# Side chains at a minibinder's interface with flavodoxin

Target, flavodoxin from an uncultured Dialister species: MKEKIGILYYSLSGHTKKIAEEIKAVTGGDLIPISTVKAYPADYEELVEKGQEEVEKGIMPALLDVPNLSSYTFLFAGSPTWWYTMAPAMKSFLSGGNLAGKKMAFFTTHEGWPGKGPSHMASLAKKGKALVQGEGLAVRFSGSRQVTPAEEVRSWAADVSE

Starting binder, 80 residues: SLIREAVEELRRLIENREAEKVREWLRKYREDFKDKEFMKELLEMLKELSGEDQDFFHEIIKNTPAGQEVLRALHAENMR

Computed backbone of the complex, before any changes:
């Protein structure tokens, strides 16, 4: 039976969105962006400080309306790497969603310090009774340039969703 | 250069799991974290480490003031 694939992602700078689009190109999945009710500061230094505070305190920010995901049998979930883990918005989603029985795979984006984001996301999803598929993928950027080749992203996405 | 030598010293200390010497290195060079070229070389070396070496270093830096300055710089780059 063919999987109905969703590609849920949080992206602030656009890198994670770019990877979600590469996954869509090979899987045909639906793009499902999430965002926080309260915007992060536009000033870069304030953004960095706010991100540190939220990760250290385990803050789970309120999300804008997430669509009904019940029709998706497979869900990719993607987040930028904040500190050593997922962004707080993704933590909110994975902690609050109805994930039981969904097949899920995880990806992150980073600038060379990948940390433990994919494994932390998988652990939260497992607590929600999701069926974690394969190993997570940490995708490296250098500024605007994607360092991890798009073909590696596409191969990974095909493998974990087959 | 003197910057390259200091950064390579840290790399070797991490690879050899010399935790207290890494803490000493951080204290010794903390004032150099204000130097943009020093930080550029440091962050480039840290990004070349294996995941296991990065994990080891992370456990040391997350709980010290000098280490937090390095961690903030790495985090700031990830948020771009």
């Amino acid at each position: 039976m063919k999987e109905k694939i969703g590609i849920l992602y949080y992206s602030l700078s656009g890198h994670t969105k770019k990877i979600a689009e590469e996954i869509k190109a090979v899987t045909g999945g639906d793009l499902i962006p999430i965002s926080t009710v309260k915007a992060y500061p536009a000033d870069y230094e304030e953004l960095v400080e706010k991100g540190q505070e939220e990760v250290e305190k385990g803050i789970m920010p309120a999300l804008l309306d997430v669509p009904n995901l019940s029709s998706y049998t497979f869900l990719f979930a993607g987040s930028p790497t904040w500190w050593y883990t997922m962004a707080p918005a993704m933590k909110s989603f994975l902690s609050g969603g109805n994930l039981a029985g969904k097949k899920m795979a995880f990806f992150t984006t980073h600038e060379g310090w990948p940390g433990k984001g994919p494994s932390h996301m998988a652990s939260l999803a497992k607590k929600g009774k999701a069926l974690v598929q394969g190993e997570g993928l940490a995708v490296r950027f250098s500024g605007s340039r994607q360092v991890t080749p798009a073909e590696e992203v596409r191969s990974w996405a095909a493998d974990v969703s087959e | 250069s003197l910057i390259r030598e200091a950064v390579e010293e840290l790399r070797r200390l991490i690879e050899n799991r010399e935790a207290e010497k890494v803490r000493e290195w951080l204290r010794k060079y903390r004032e150099d974290f204000k130097d943009k070229e020093f930080m550029k070389e440091l962050l480039e070396m840290l990004k070349e480490l294996s995941g296991e070496d990065q994990d080891f270093f992370h456990e040391i830096i997350k709980n010290t003031p000098a280490g937090q300055e390095v961690l903030r710089a790495l985090h700031a780059e990830n948020m771009r």

The target site combined an aromatic stretch (W82, W83, Y84), a loop from E111 to K116, and a helix carrying Y44, L47 and V48. The starting binder met it mainly with helices 4 and 5, while helix 3 reached the loop. All structures and outcomes here were computed by structure prediction, and binding was never measured.

Each step made substitutions in the reference, meaning the best binder so far, and was compared with it.

## Helix 4 and the target's Y84 and W113

Step 1 combined Q54P and L74F. Both original residues lay against target W113, and Q54 also hydrogen-bonded to the backbone of target G112. The variant was predicted to bind about as well as the start and was not kept. Proline retained the W113 contact without the hydrogen bond, while phenylalanine touched both target residues. Binder L46 and F57 gained contacts with W113, so gains may have offset losses.

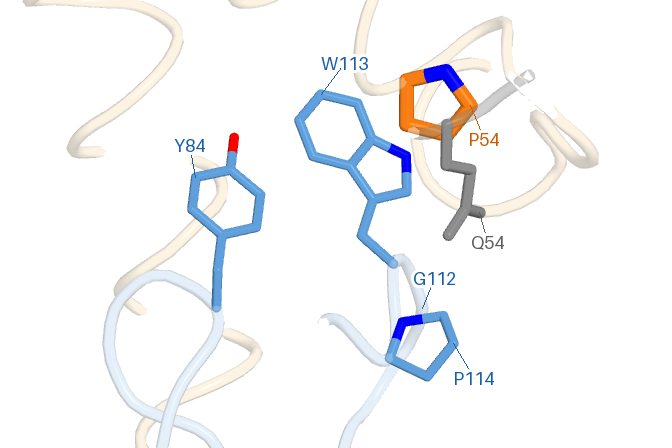
Q54P near target G112 and W113, with the old side chain gray, the new one orange and target residues blue. Throughout, dashed lines are the polar contacts of just the one model drawn; the description keeps to bonds found in a majority of the models.

Step 2, G51Q, replaced a helix 4 glycine that had no steady contact with the target. It was predicted to stabilize the complex, and the variant became the reference. The glutamine only grazed target Y84, P114 and G115, and binder D55 lost its salt bridge to target K116, so the contacts hardly explain the gain. Glutamine favors a helix more than glycine does and may have steadied helix 4.

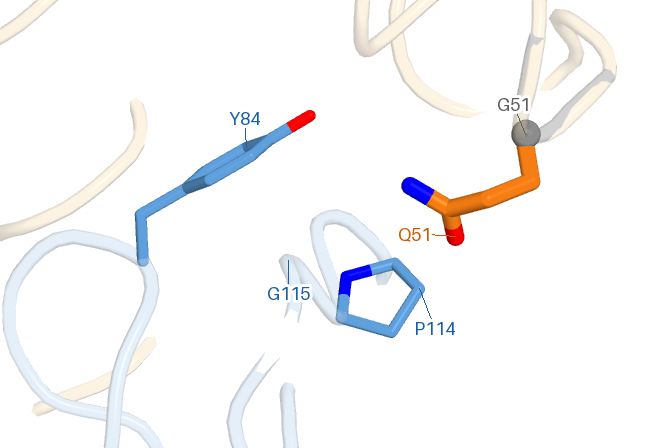
G51Q beside target Y84, P114 and G115.

In step 3, D55G removed an aspartate that hydrogen-bonded to target Y84 through both backbone and side chain. This design was predicted to bind worse. Glycine held no lasting contact with the target, suggesting that the lost bonds mattered, although a more flexible helix could also have contributed.

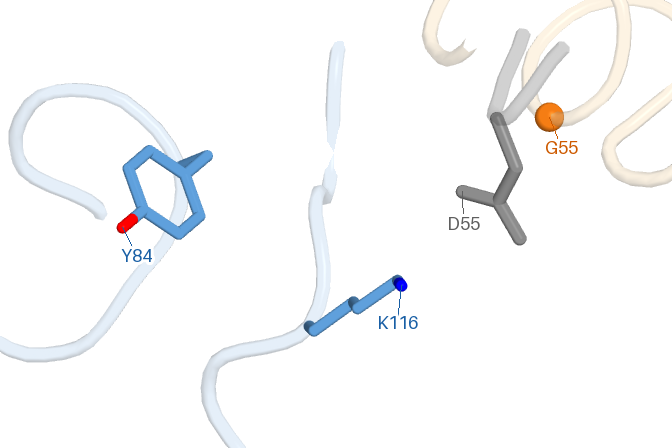
D55G with target Y84 and K116.

## Helices 4 and 5 around the aromatic stretch

Step 4 paired L74S with M79S in helix 5. The leucine had rested on target W113, and the methionine on target L47, V48 and W82. Together the substitutions were predicted to destabilize the complex severely. Binder S74 still touched W113, but S79 reached only W82. Small polar side chains probably covered these hydrophobic surfaces poorly, though neither substitution was tested alone.

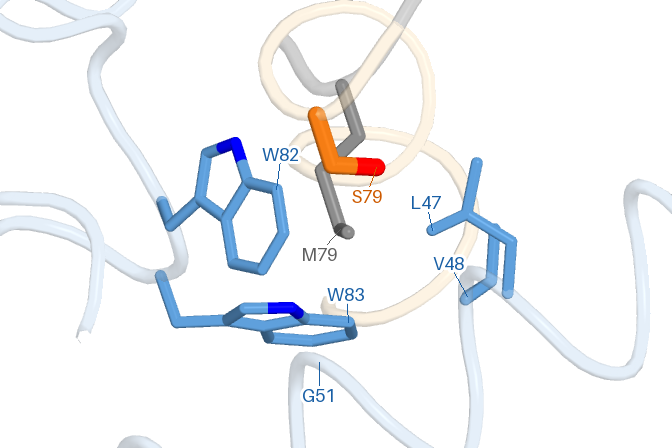
M79S among target L47, V48, W82 and W83.

Q54V and H75R came together in step 5. Binder Q54 had hydrogen-bonded to target Y84 and G112 and leaned on W113, while binder H75 lay against target W83 and Y84. The variant was predicted to bind far worse. It could not be placed reliably on the target, leaving no new contacts to interpret. Valine's lack of a polar group or arginine's length and charge might have been responsible.

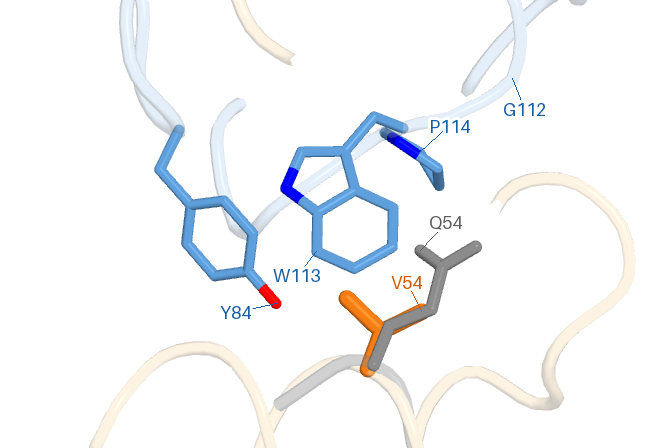
Q54V laid onto the reference's pose, near target Y84, G112 and W113.

Step 6 made E52S, at a helix 4 position without a steady target partner. Predicted binding was essentially unchanged, and the reference stood. Serine found no partner either, which probably explains the tolerance. A hydrogen bond appeared between binder Q68 and target Q52 without evident benefit.

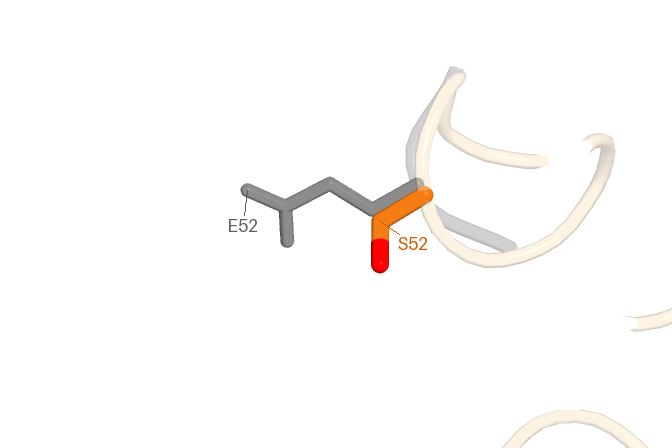
E52S, with no target residue near enough to draw.

## Contacts with the target's G112 and W113

Step 7 introduced L46A and K47A in helix 3, where the leucine touched target W113 and the lysine touched target G112. The pair was predicted to destabilize the complex. Both alanines kept those contacts, and A47 added a hydrogen bond between its backbone and that of G112. The contacts therefore do not account for the result; shorter side chains may have buried less surface or supported the binder's fold less well.

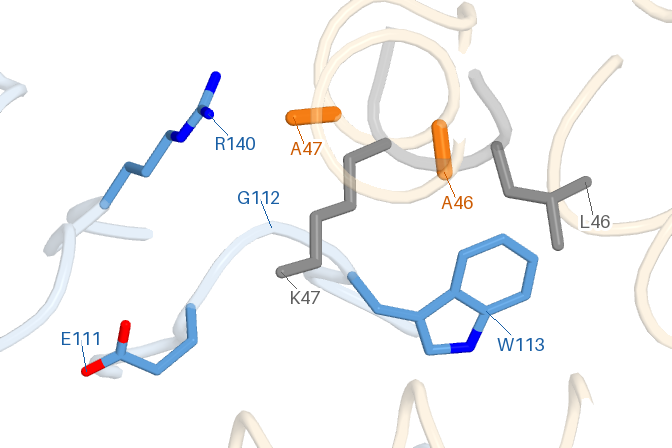
K47A and L46A near target E111, G112, W113 and R140.

In step 8, L74V shortened the leucine resting on target W113. The design was predicted to bind much like the reference and was not carried forward. Valine still met the tryptophan, as binder H58 and N78 now did too. A somewhat smaller hydrophobic side chain apparently sufficed here.

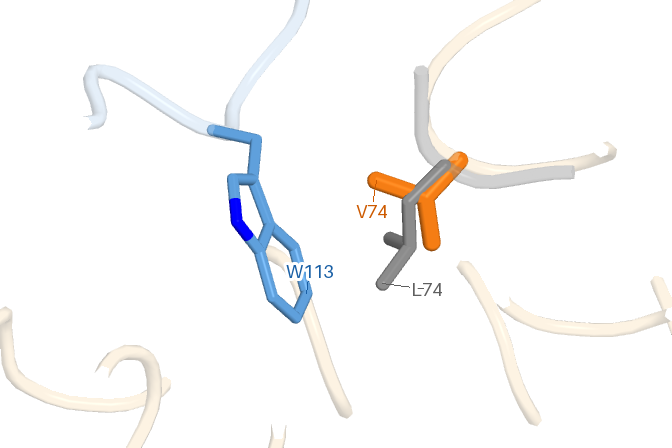
L74V against target W113.

## The target's tyrosines, Y44 and Y84

Step 9 combined H58W and A76L. The histidine had lain against target Y84; the alanine had touched target V48 and hydrogen-bonded through its backbone to target Y44. This variant was predicted to bind worse. The new residues kept those contacts, with tryptophan adding target W83 and leucine adding target E45. However, binder R72, H75 and N78 lost their packing against target W83, Y84 and T81, respectively. Extra bulk at either position may have displaced its neighbors.

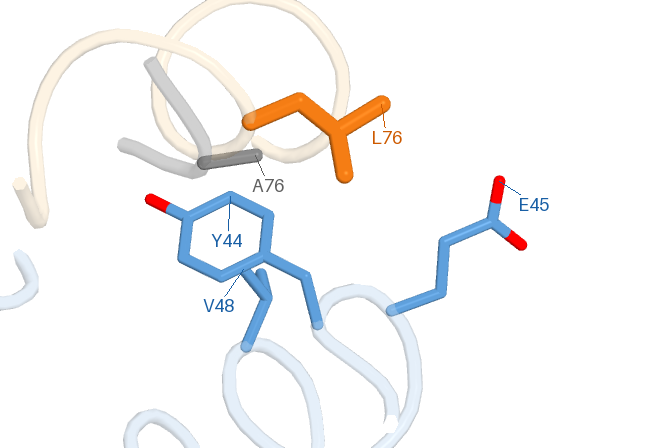
A76L beside target Y44, E45 and V48.

Step 10, D55M, exchanged the aspartate that hydrogen-bonded to target Y84. The substitution was predicted to destabilize the complex. Methionine lay against the tyrosine without bonding to it, and new hydrogen bonds to Y84 from binder H58 and H75 evidently did not compensate. Since glycine had also fared worse, the aspartate's polar interactions seemed to matter more than simply filling the space.

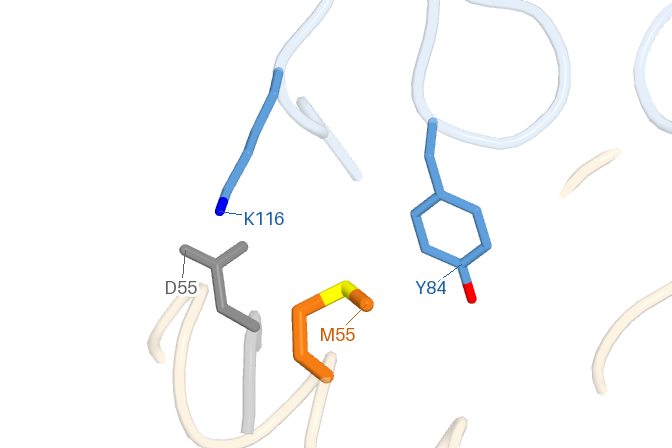
D55M with target Y84 and K116.

## Helix 5 near the target's T81 and H110

Step 11 made L74Y and N78Q. Binder L74 had touched target W113, while binder N78 sat against target T81 and H110 and hydrogen-bonded to the backbone of target E111 and W113. The resulting design was predicted to bind worse. Tyrosine now bonded to the backbone of those two loop residues, and glutamine to the backbone of T81 and E111. Hydrogen bonds were thus still plentiful, and the cause was unclear. Fitting the larger side chains may have disturbed nearby packing, as binder H75 lost contact with target Y84.

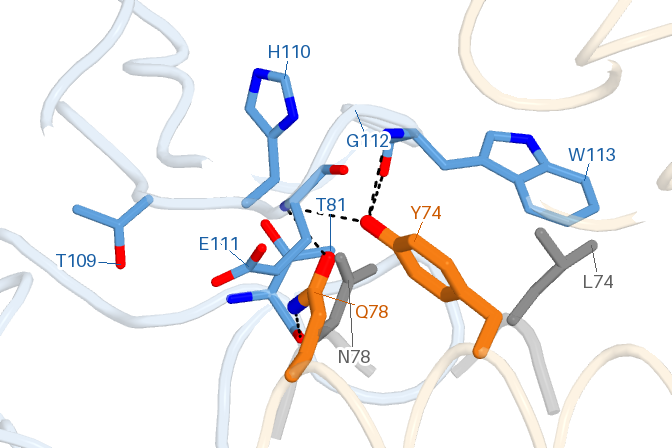
N78Q and L74Y near target T81, H110, E111 and W113.

Step 12 joined H75N to N78W, replacing the histidine on target W83 and Y84 and the asparagine bonded to the target loop. This pair was predicted to stabilize the complex, giving a new reference that also carried G51Q. Binder N75 stayed against W83 and hydrogen-bonded to its backbone. Binder W78 gave up the loop bonds, bonded to the backbone of target T81, and spread across target H15, T109, H110, E111 and F141. Either the compact polar residue or the broad ring could have supplied the gain.

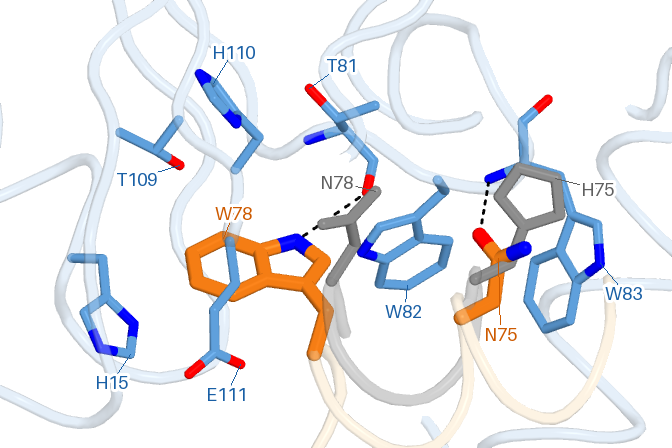
N78W and H75N among target H15, T81, W83, T109, H110 and E111.

## Between the target's helix and aromatic stretch

In step 13, H58Y and M79L changed the histidine beside target Y84 and the methionine nestled among target L47, V48, W82 and W83. The variant was predicted to bind worse. Both replacements kept the same partners, so their contacts offer little explanation, although binder K47 lost a hydrogen bond to the backbone of target E111. Branched leucine may have fitted less closely than flexible methionine, or tyrosine may have been too large.

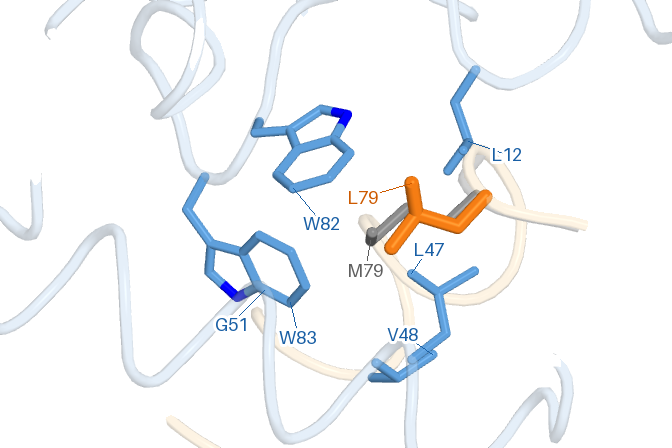
M79L among target L47, V48, W82 and W83.

Step 14 brought together Q54E and M79Q. The original glutamine had linked target Y84, G112 and W113, and the methionine had occupied the hydrophobic patch around target W82. These substitutions were predicted to destabilize the complex greatly. No dependable binding arrangement emerged. A negative charge near the loop's backbone carbonyls and a polar amide in the hydrophobic patch were both plausible causes.

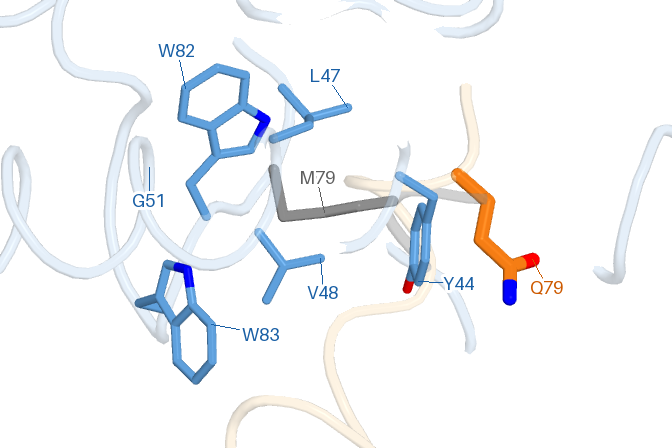
M79Q with target Y44, L47, V48, W82 and W83.

Step 15 combined L71Y with W78N. The leucine had rested on target W83, and the tryptophan had covered the surface around target H15 and H110. The design was predicted to bind better and became the reference. Tyrosine kept the W83 contact and added a hydrogen bond to target E56, while the restored asparagine regained its bonds to the backbone of target E111 and W113. Binder H58 also bonded to W113, and binder N75 to the backbone of target Y84. This wider polar network may explain the gain, which could not be assigned to either substitution alone.

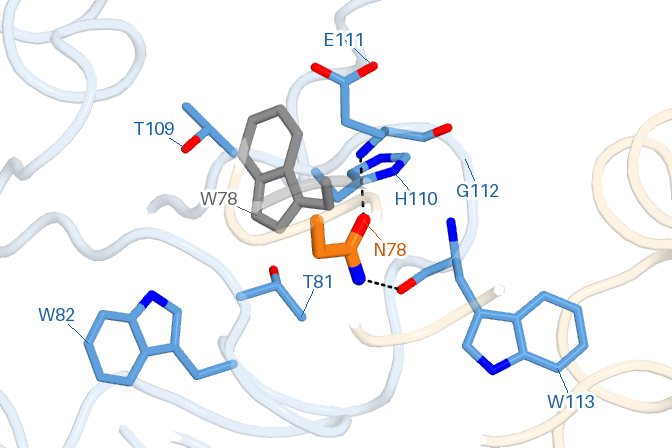
W78N beside target T81, H110, E111 and W113.

## The interface as a whole

The best design overall came from step 15: SLIREAVEELRRLIENREAEKVREWLRKYREDFKDKEFMKELLEMLKELSQEDQDFFHEIIKNTPAGQEVYRALNAENMR

It differed from the start by G51Q, L71Y and H75N and was predicted to bind far better. Only G51Q had been tested in isolation.

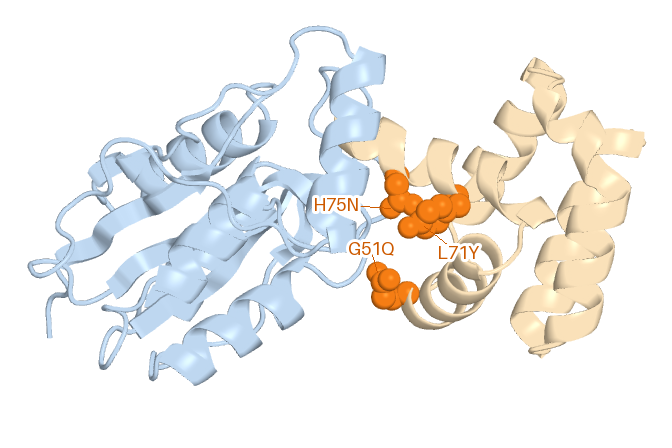
The final complex, with the target pale blue, the binder pale orange and side chains that differ from the start as orange spheres.

On binder helix 4, the predictions favored glutamine over glycine at 51 and an aspartate at 55 to hydrogen-bond with target Y84. With less direct support, they favored glutamine at 54 to reach the target loop and histidine over larger rings at 58. Binder L46, F57 and L74 gave target W113 hydrophobic cover, and valine served about as well at 74.

On binder helix 5, the favored combination was a tyrosine at 71 spanning target W83 and E56, asparagines at 75 and 78 bonding to the target's backbone, and a small alanine at 76. Tryptophan was also accommodated at 78. Methionine at 79 filled the patch formed by target L47, V48, W82 and W83.

The predictions argued against glycine or methionine at binder position 55. From paired substitutions only, they also disfavored polar residues at 79, arginine at 75, added bulk at 58 and 76, tyrosine at 74 alongside glutamine at 78, and trimming both 46 and 47 to alanine.